Designing a minibinder for bacterial ribosome hibernation promoting factor

The target is ribosome hibernation promoting factor, a bacterial protein that helps hold ribosomes in an inactive state. Its site for the binder spans neighboring helices and nearby strands and loops, mixing aromatic side chains with lysines and acidic groups.

The target sequence, which may be one domain of the protein: MQLQFVGKNIDVTPALKSFTTEKMKSLEKRFTNITSVNVVFHVEHNSHVAEATVHMDGTEIHAHAQDDDMYKAINLVVDKLLGQMTKHKEKIIDSHR

The starting binder, 71 residues long: NGESELERRLRALNEGLEVAVRLAKRAKRRAGITDPLATTKMKAALFDKYSPKQIQKLDGSDEAVEWLASL

The predicted pose of the binder on its target:
């Protein structure tokens, strides 16, 4: 799984990269066909926004979240991605019935 | 139990983050800082210096708050 980080108007520190990398590993544990994840960070006033795009074979799953804490925004994005990826997997299973 | 090393690290990260958020908000308030990036920088400094388990032990520490406020 490849991770790429972009900070639109912030510096993406080693700590932020490490935290996000560890969190994204929870997705890889449940879904083995992840090719890459693109993560974008930006700040608007007091709102910290994290956005992630997960690339799987032939599919992209998008999520974003915001919080007054960037690390909490990352947690929310990961939770949303997990939910969307699970729904995507269930849709494929149901289509084979 | 059968918890993996990854799951253990993720739990420690979550618990450490909650403490880091509390420490950084206290430090921002004490220093009178209005920069919205200040708490993110403070938490980055915590995660650079300490493991997540060490950060958990800093909960309620006035010394940690003073250090963060000085950054």
């Amino acid at each position: 799984m490849q991770l790429q980080f972009v900070g639109k108007n912030i510096d993406v520190t080693p700590a932020l990269k490490s935290f996000t990398t560890e969190k994204m590993k929870s997705l890889e544990k449940r879904f083995t066909n992840i090719t890459s994840v693109n993560v974008v960070f930006h700040v608007e006033h007091n709102s910290h926004v994290a956005e992630a795009t997960v690339h799987m074979d032939g599919t992209e799953i998008h999520a974003h979240a915001q919080d007054d804490d960037m690390y909490k925004a990352i947690n929310l994005v990961v939770d949303k991605l997990l939910g969307q990826m699970t729904k995507h997997k269930e849709k494929i299973i149901d289509s084979h019935r | 139990n059968g918890e993996s090393e990854l799951e253990r690290r993720l739990r420690a990260l979550n618990e450490g983050l909650e403490v880091a958020v509390r420490l950084a908000k206290r430090a921002k308030r004490r220093a009178g800082i209005t920069d919205p990036l200040a708490t993110t920088k403070m938490k980055a400094a915590l995660f650079d210096k300490y493991s997540p388990k060490q950060i958990q032990k800093l909960d309620g520490s006035d010394e940690a708050v003073e250090w963060l406020a000085s950054l």

The binder's first helix lies against target F19, E22, K23, K25, S26 and K29 and reaches target Y71 and K72. Its second helix and the preceding loop meet target residues including V43, H48, D69 and Y71. All structures and outcomes here come from a computational model, so they are plausible predictions that no experiment has checked. Mutations always refer to the binder, and the starting design is the first running best.

1. In the binder's first helix, L17 rests against target F19 and Y71, and V21 against target K72. What do L17S and V21T do together? The variant outperforms the start in silico and becomes the running best. S17 only grazes its aromatic neighbors, and T21 grazes target D69. Elsewhere, binder T39 gains contact with target D69, and binder T40 hydrogen-bonds to the backbone of target M70. The second helix may be settling closer, though neither mutation can be credited alone.

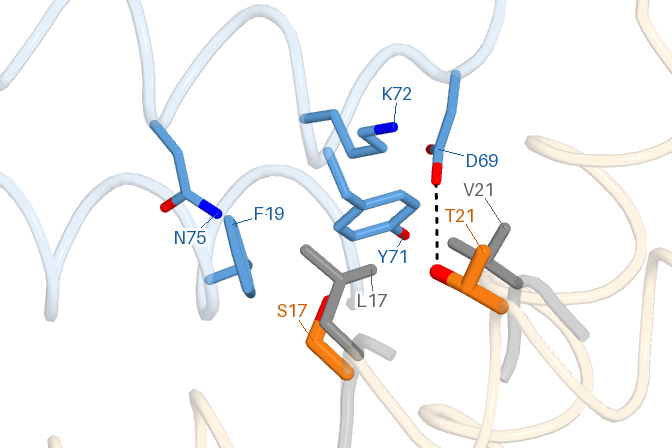
L17S and V21T, with old side chains in gray, new ones in orange, and target F19, D69, Y71 and K72 in blue. The close-ups each come from a single predicted structure, whose polar contacts are dashed; only those that persist from model to model count as bonds in the text.

2. Binder T21 brushes target D69, while K43, in the binder's second helix, lies against target Y71 and forms a salt bridge with D69. How does T21N with K43H fare? Predicted binding is far weaker, and the model cannot place the binder reliably. Histidine is shorter than lysine and mostly neutral, so a lost salt bridge is a likely cause, although T21N may contribute.

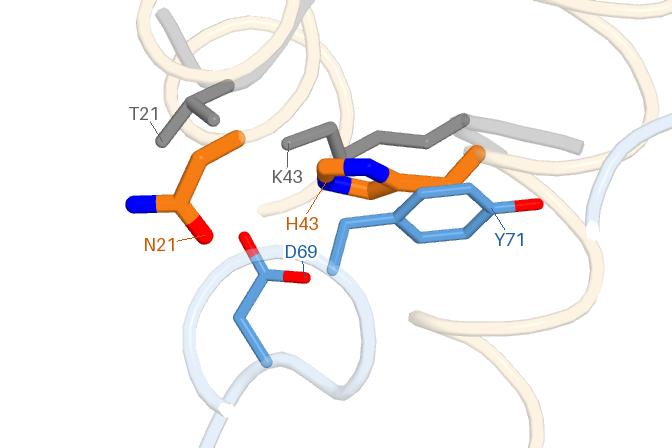
K43H and T21N beside target D69 and Y71.

3. Along the binder's first helix, L6 contacts target K25, and L13 contacts target F19 and E22. What follows from L6E and L13Y? This pair underperforms the running best by a wide margin in silico. No dependable bound arrangement emerges. Tyrosine may be too bulky beside target F19, or glutamate may sacrifice useful nonpolar contact, but the effects cannot be separated.

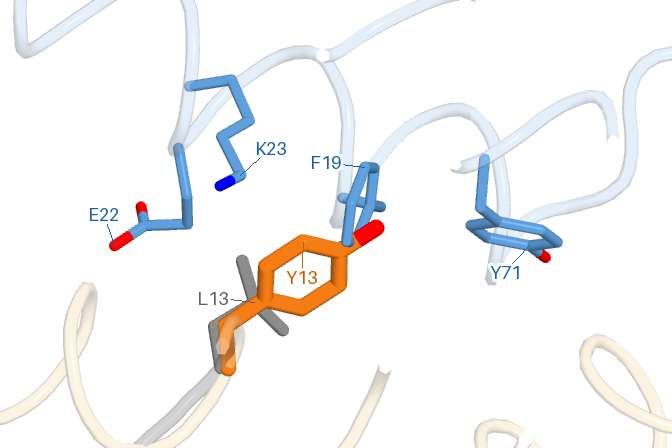
L13Y laid onto the earlier design's pose, near target F19, E22, K23 and Y71.

4. Binder N14, in the first helix, hydrogen-bonds to target K23, and binder F47, in the second, leans on target Y71. What happens with N14Q and F47N? The mutations are expected to reduce affinity sharply, and the binder's position becomes uncertain. Replacing an aromatic ring with a small amide plausibly uncovers target Y71, while the longer glutamine could also disturb the hydrogen bond.

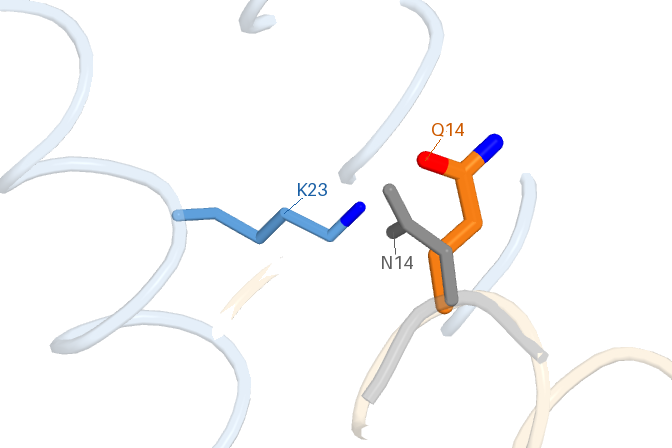
N14Q overlaid on the earlier design's pose, next to target K23.

5. Target D69 is touched lightly by binder T21 and more fully by binder T39 in the second helix. How does the design respond to T21N with T39K? It underperforms heavily in silico, leaving no trustworthy geometry to inspect. Lysine near aspartate might seem attractive, but its long chain may not fit here. T21N, shared with variant 2, is also a suspect.

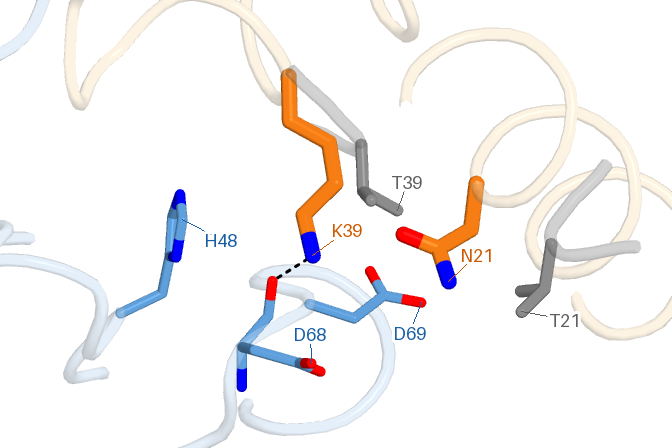
T39K and T21N with target H48, D68 and D69.

6. What does K43H do alone, replacing the binder lysine that pairs with target D69 and lies along target Y71? Predicted binding is much weaker, and the complex has no well-defined arrangement. This mutation is therefore sufficient for a loss like that of variant 2. Lysine probably suits the spot because it offers both a hydrocarbon stem for the ring and a positive tip for the acid.

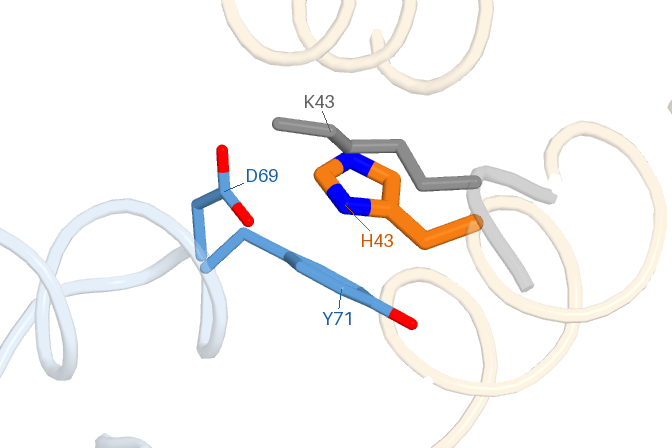
K43H alongside target D69 and Y71.

7. Binder S4 sits in the loop before the first helix and has no lasting contact with the target. What is the effect of S4D? Predicted binding is essentially unchanged, so variant 1 remains the running best. D4 forms a salt bridge with target K29, which binder L6 now touches too. An exposed charge pair on a flexible end may gain little over its interactions with water.

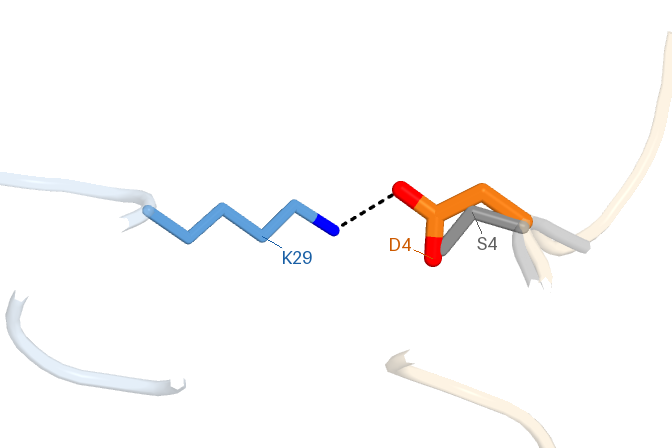
S4D near target K29.

8. In the binder's second helix, A44 makes only glancing contact with target T13, A15 and Y71. What does A44D bring? It is expected to enhance affinity and is carried forward into the running best. D44 fits against target T13 and Y71 and hydrogen-bonds to both. The carboxylate probably helps by reaching hydroxyl groups with which alanine's methyl group cannot bond.

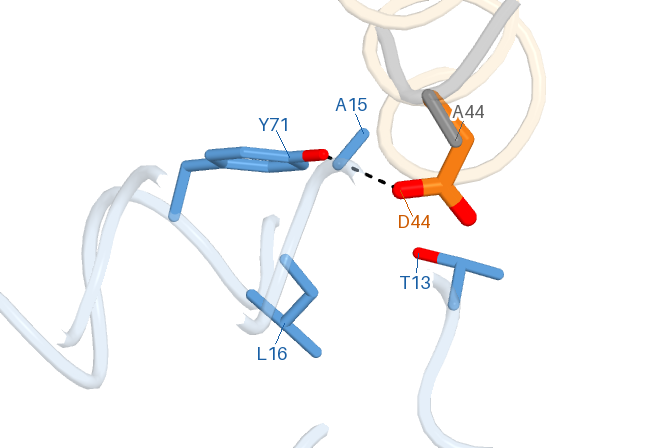
A44D among target T13, A15, L16 and Y71.

9. Binder L10, in the first helix, lies across target E22, K23 and S26, while binder D44 bonds to target T13 and Y71. How do L10A and D44N compare? The variant underperforms the running best in silico. A10 scarcely reaches target K23. N44 still touches target T13 but hydrogen-bonds only to Y71, and binder T21 gains a hydrogen bond to target D69. Lost leucine packing, poorer bonding at position 44, or both could explain the decline.

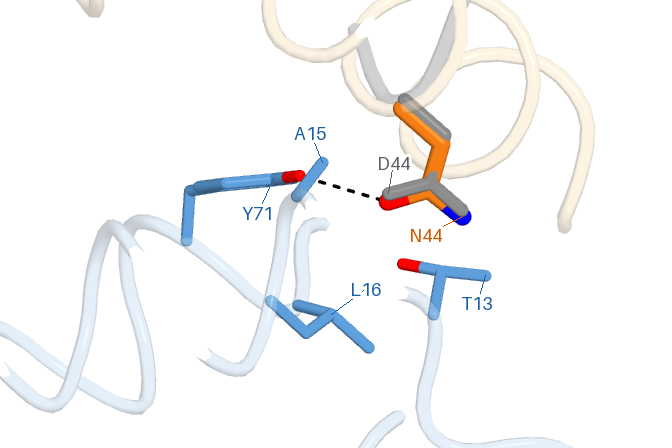
D44N with target T13, A15, L16 and Y71.

10. Binder L6 touches target K25, and binder K43 engages target D69 and Y71. What comes of L6E with K43R? A large reduction in affinity is expected, and the model finds no convincing placement. Arginine preserves the charge, but its broad tip may fit poorly where lysine sits. L6E also appears in variant 3, however, and could be responsible here.

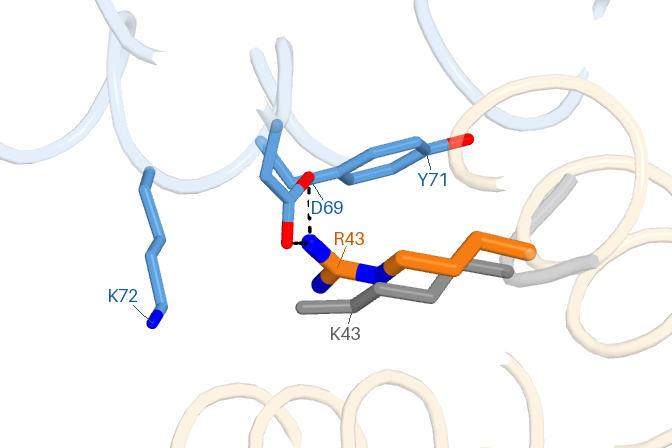
K43R beside target D69, Y71 and K72.

11. Binder P36, in the loop before the second helix, contacts target N46. Within that helix, T40 sits against target H48 and hydrogen-bonds to it and to the backbone of target M70. What do P36E and T40Q do? Predicted binding is far weaker. E36 still meets target N46, and Q40 keeps the backbone bond but loses target H48. Binder L13 gains target K23, while binder L10 leaves target E22. Losing the histidine contact or proline's stiffening of the loop may account for the drop.

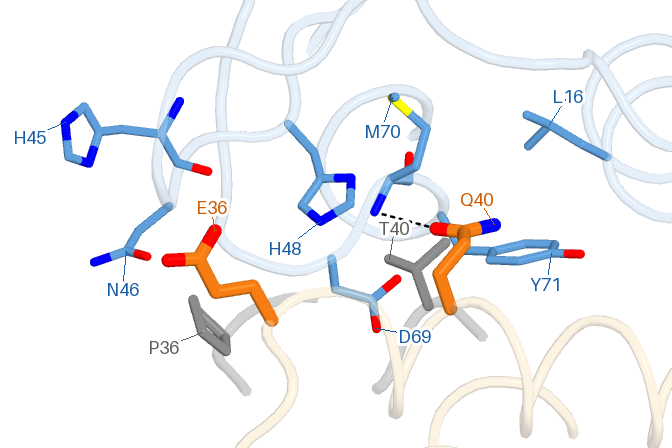
T40Q and P36E with target H45, N46, H48 and M70.

12. Binder L6 rests on target K25, and binder T21 skims target D69 and K72. Where do L6D and T21W leave the design? It underperforms in silico, so variant 8 stays the running best. D6 forms a salt bridge with target K29, W21 lies against target K72, and binder T40 gains packing with target M70. Binder R9 is no longer near the like charge of target K25, but binder L10 loses target E22. These mostly attractive-looking changes do not readily explain the result.

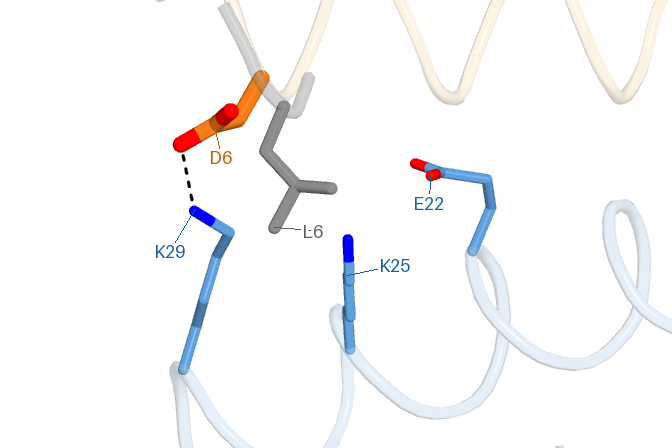
L6D near target E22, K25 and K29.

13. Binder D44 hydrogen-bonds to target T13 and Y71. What happens when D44R reverses its charge? The mutation is expected to reduce affinity greatly, and no reliable complex is obtained. Since alanine, aspartate and asparagine all allow a defined interface, arginine is probably too large for the space, as well as unable to accept the same hydrogen bonds.

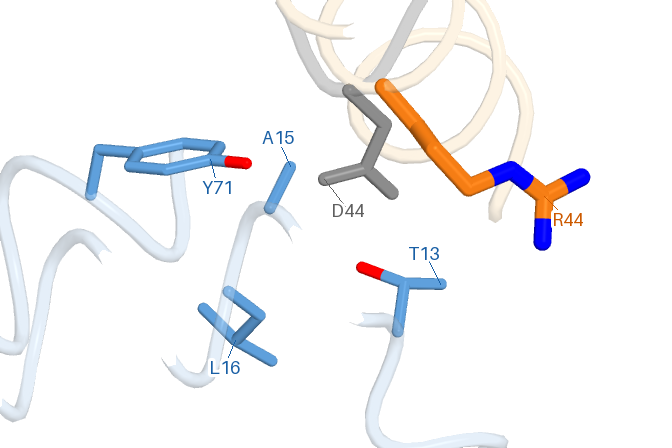
D44R among target T13, A15, L16 and Y71.

14. Binder L13 nestles against target F19 and E22. How does L13H perform on its own? In silico it underperforms the running best by a long way. H13 touches the same residues, so the contacts alone do not explain the loss. A flat, polar ring is presumably harder to bury beside phenylalanine than leucine's nonpolar branches, a reading that also fits L13Y in variant 3.

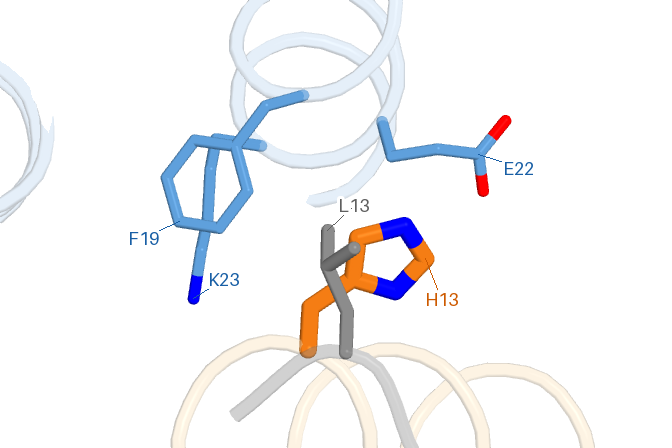
L13H beside target F19, E22 and K23.

15. Binder N14 hydrogen-bonds to target K23, and binder S17 only just reaches target F19 and Y71. What results from N14D with S17L? Predicted binding is stronger, and both mutations enter the running best. D14 forms a salt bridge with target K23, and the restored L17 again covers both aromatic rings. Charge pairing and nonpolar burial may each help, which suggests that variant 1 need not owe its gain to serine.

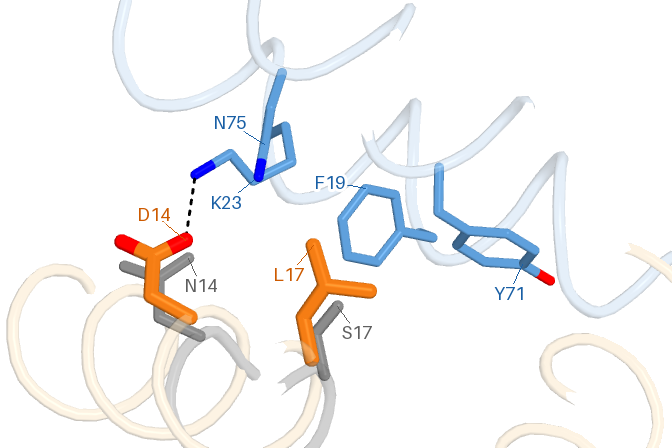
S17L and N14D with target F19, K23, Y71 and N75.

16. Binder L10 now contacts target K23 and S26, and binder F47 contacts target Y71. What is the effect of L10E with F47M? The variant strongly underperforms in silico. Yet E10 forms a salt bridge with target K23 and a hydrogen bond to target S26, and M47 touches both target F19 and Y71. The new contacts do not explain this. Stripping water from glutamate, or trading a rigid ring for a flexible chain, may cost more than they return.

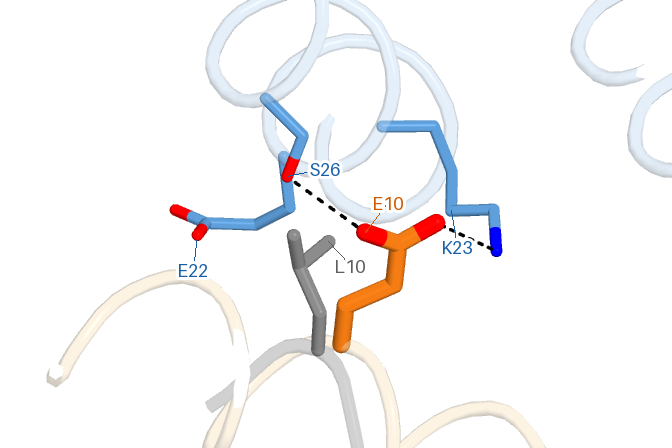
L10E next to target E22, K23 and S26.

17. In the binder's first helix, R9 forms a salt bridge with target E22 while lying near the positive target K25. Binder D44 bonds to target T13 and Y71. How do R9E and D44E fare? Predicted binding is much weaker. E9 places a negative charge beside target E22, and E44 keeps touching both partners but loses the hydrogen bond to target Y71. Repulsion and an overlong acid are both plausible causes.

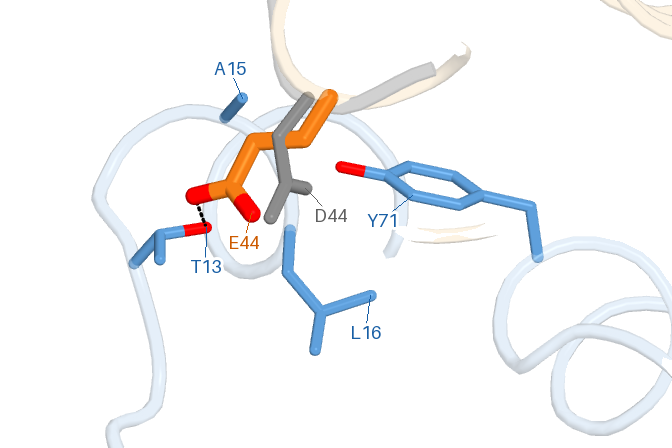
D44E with target T13, A15, L16 and Y71.

18. Binder G2, in the opening loop, has no persistent target contact, while binder T40 hydrogen-bonds to target H48 and the backbone of target M70. What do G2P and T40I do? Together they outperform the running best in silico, and both are kept. I40 exchanges those hydrogen bonds for nonpolar contact with the same residues, P2 stays free of steady contact, and binder D44 loses packing against target Y71 while keeping its hydrogen bond. Isoleucine's fit is a plausible reason, though an indirect effect of proline cannot be excluded.

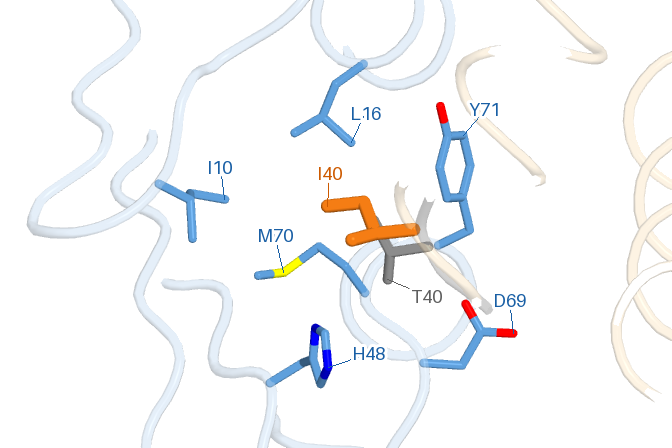
T40I among target I10, L16, H48, M70 and Y71.

Variant 18 is the best design overall, with far stronger predicted binding than the start. It carries G2P, N14D, V21T, T40I and A44D, with binder position 17 back to leucine.

Its sequence: NPESELERRLRALDEGLEVATRLAKRAKRRAGITDPLATIKMKDALFDKYSPKQIQKLDGSDEAVEWLASL

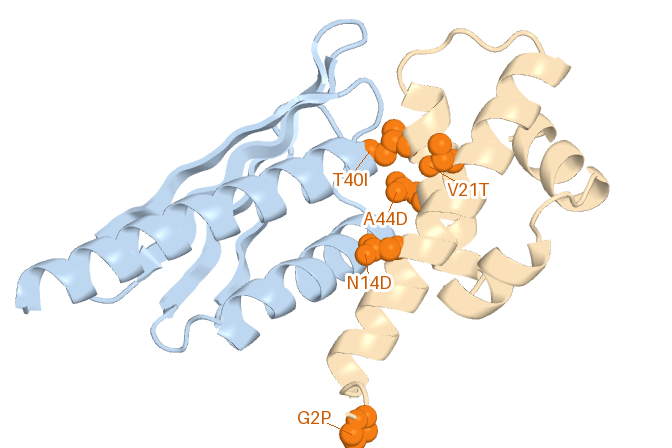
The whole final complex, with the target in pale blue, the binder in pale orange and side chains that differ from the start as orange spheres.

On the binder's first helix, the predictions favor a nonpolar stripe: L10 across target E22, K23 and S26, L13 against target F19, and L17 against target F19 and Y71. Complementary charges flank it, with binder E7, R9 and D14 pairing with target K29, E22 and K23, respectively. On the second helix, they favor isoleucine at 40 against target H48 and M70, lysine at 43 for target D69 and Y71, a short acid at 44 for target T13 and Y71, and phenylalanine at 47 against target Y71. The evidence is clearest for binder L13, K43 and D44, where single mutations isolate the effect. The other preferences rest on paired mutations or on modelled contacts alone.

The predictions argue against histidine at binder positions 13 and 43 and arginine at 44. Less directly, they disfavor acids at 6, 9 and 10, shrinking binder L10, and replacing binder F47. An added salt bridge is no guarantee of stronger predicted binding, especially when it takes the place of a leucine already lying against the target.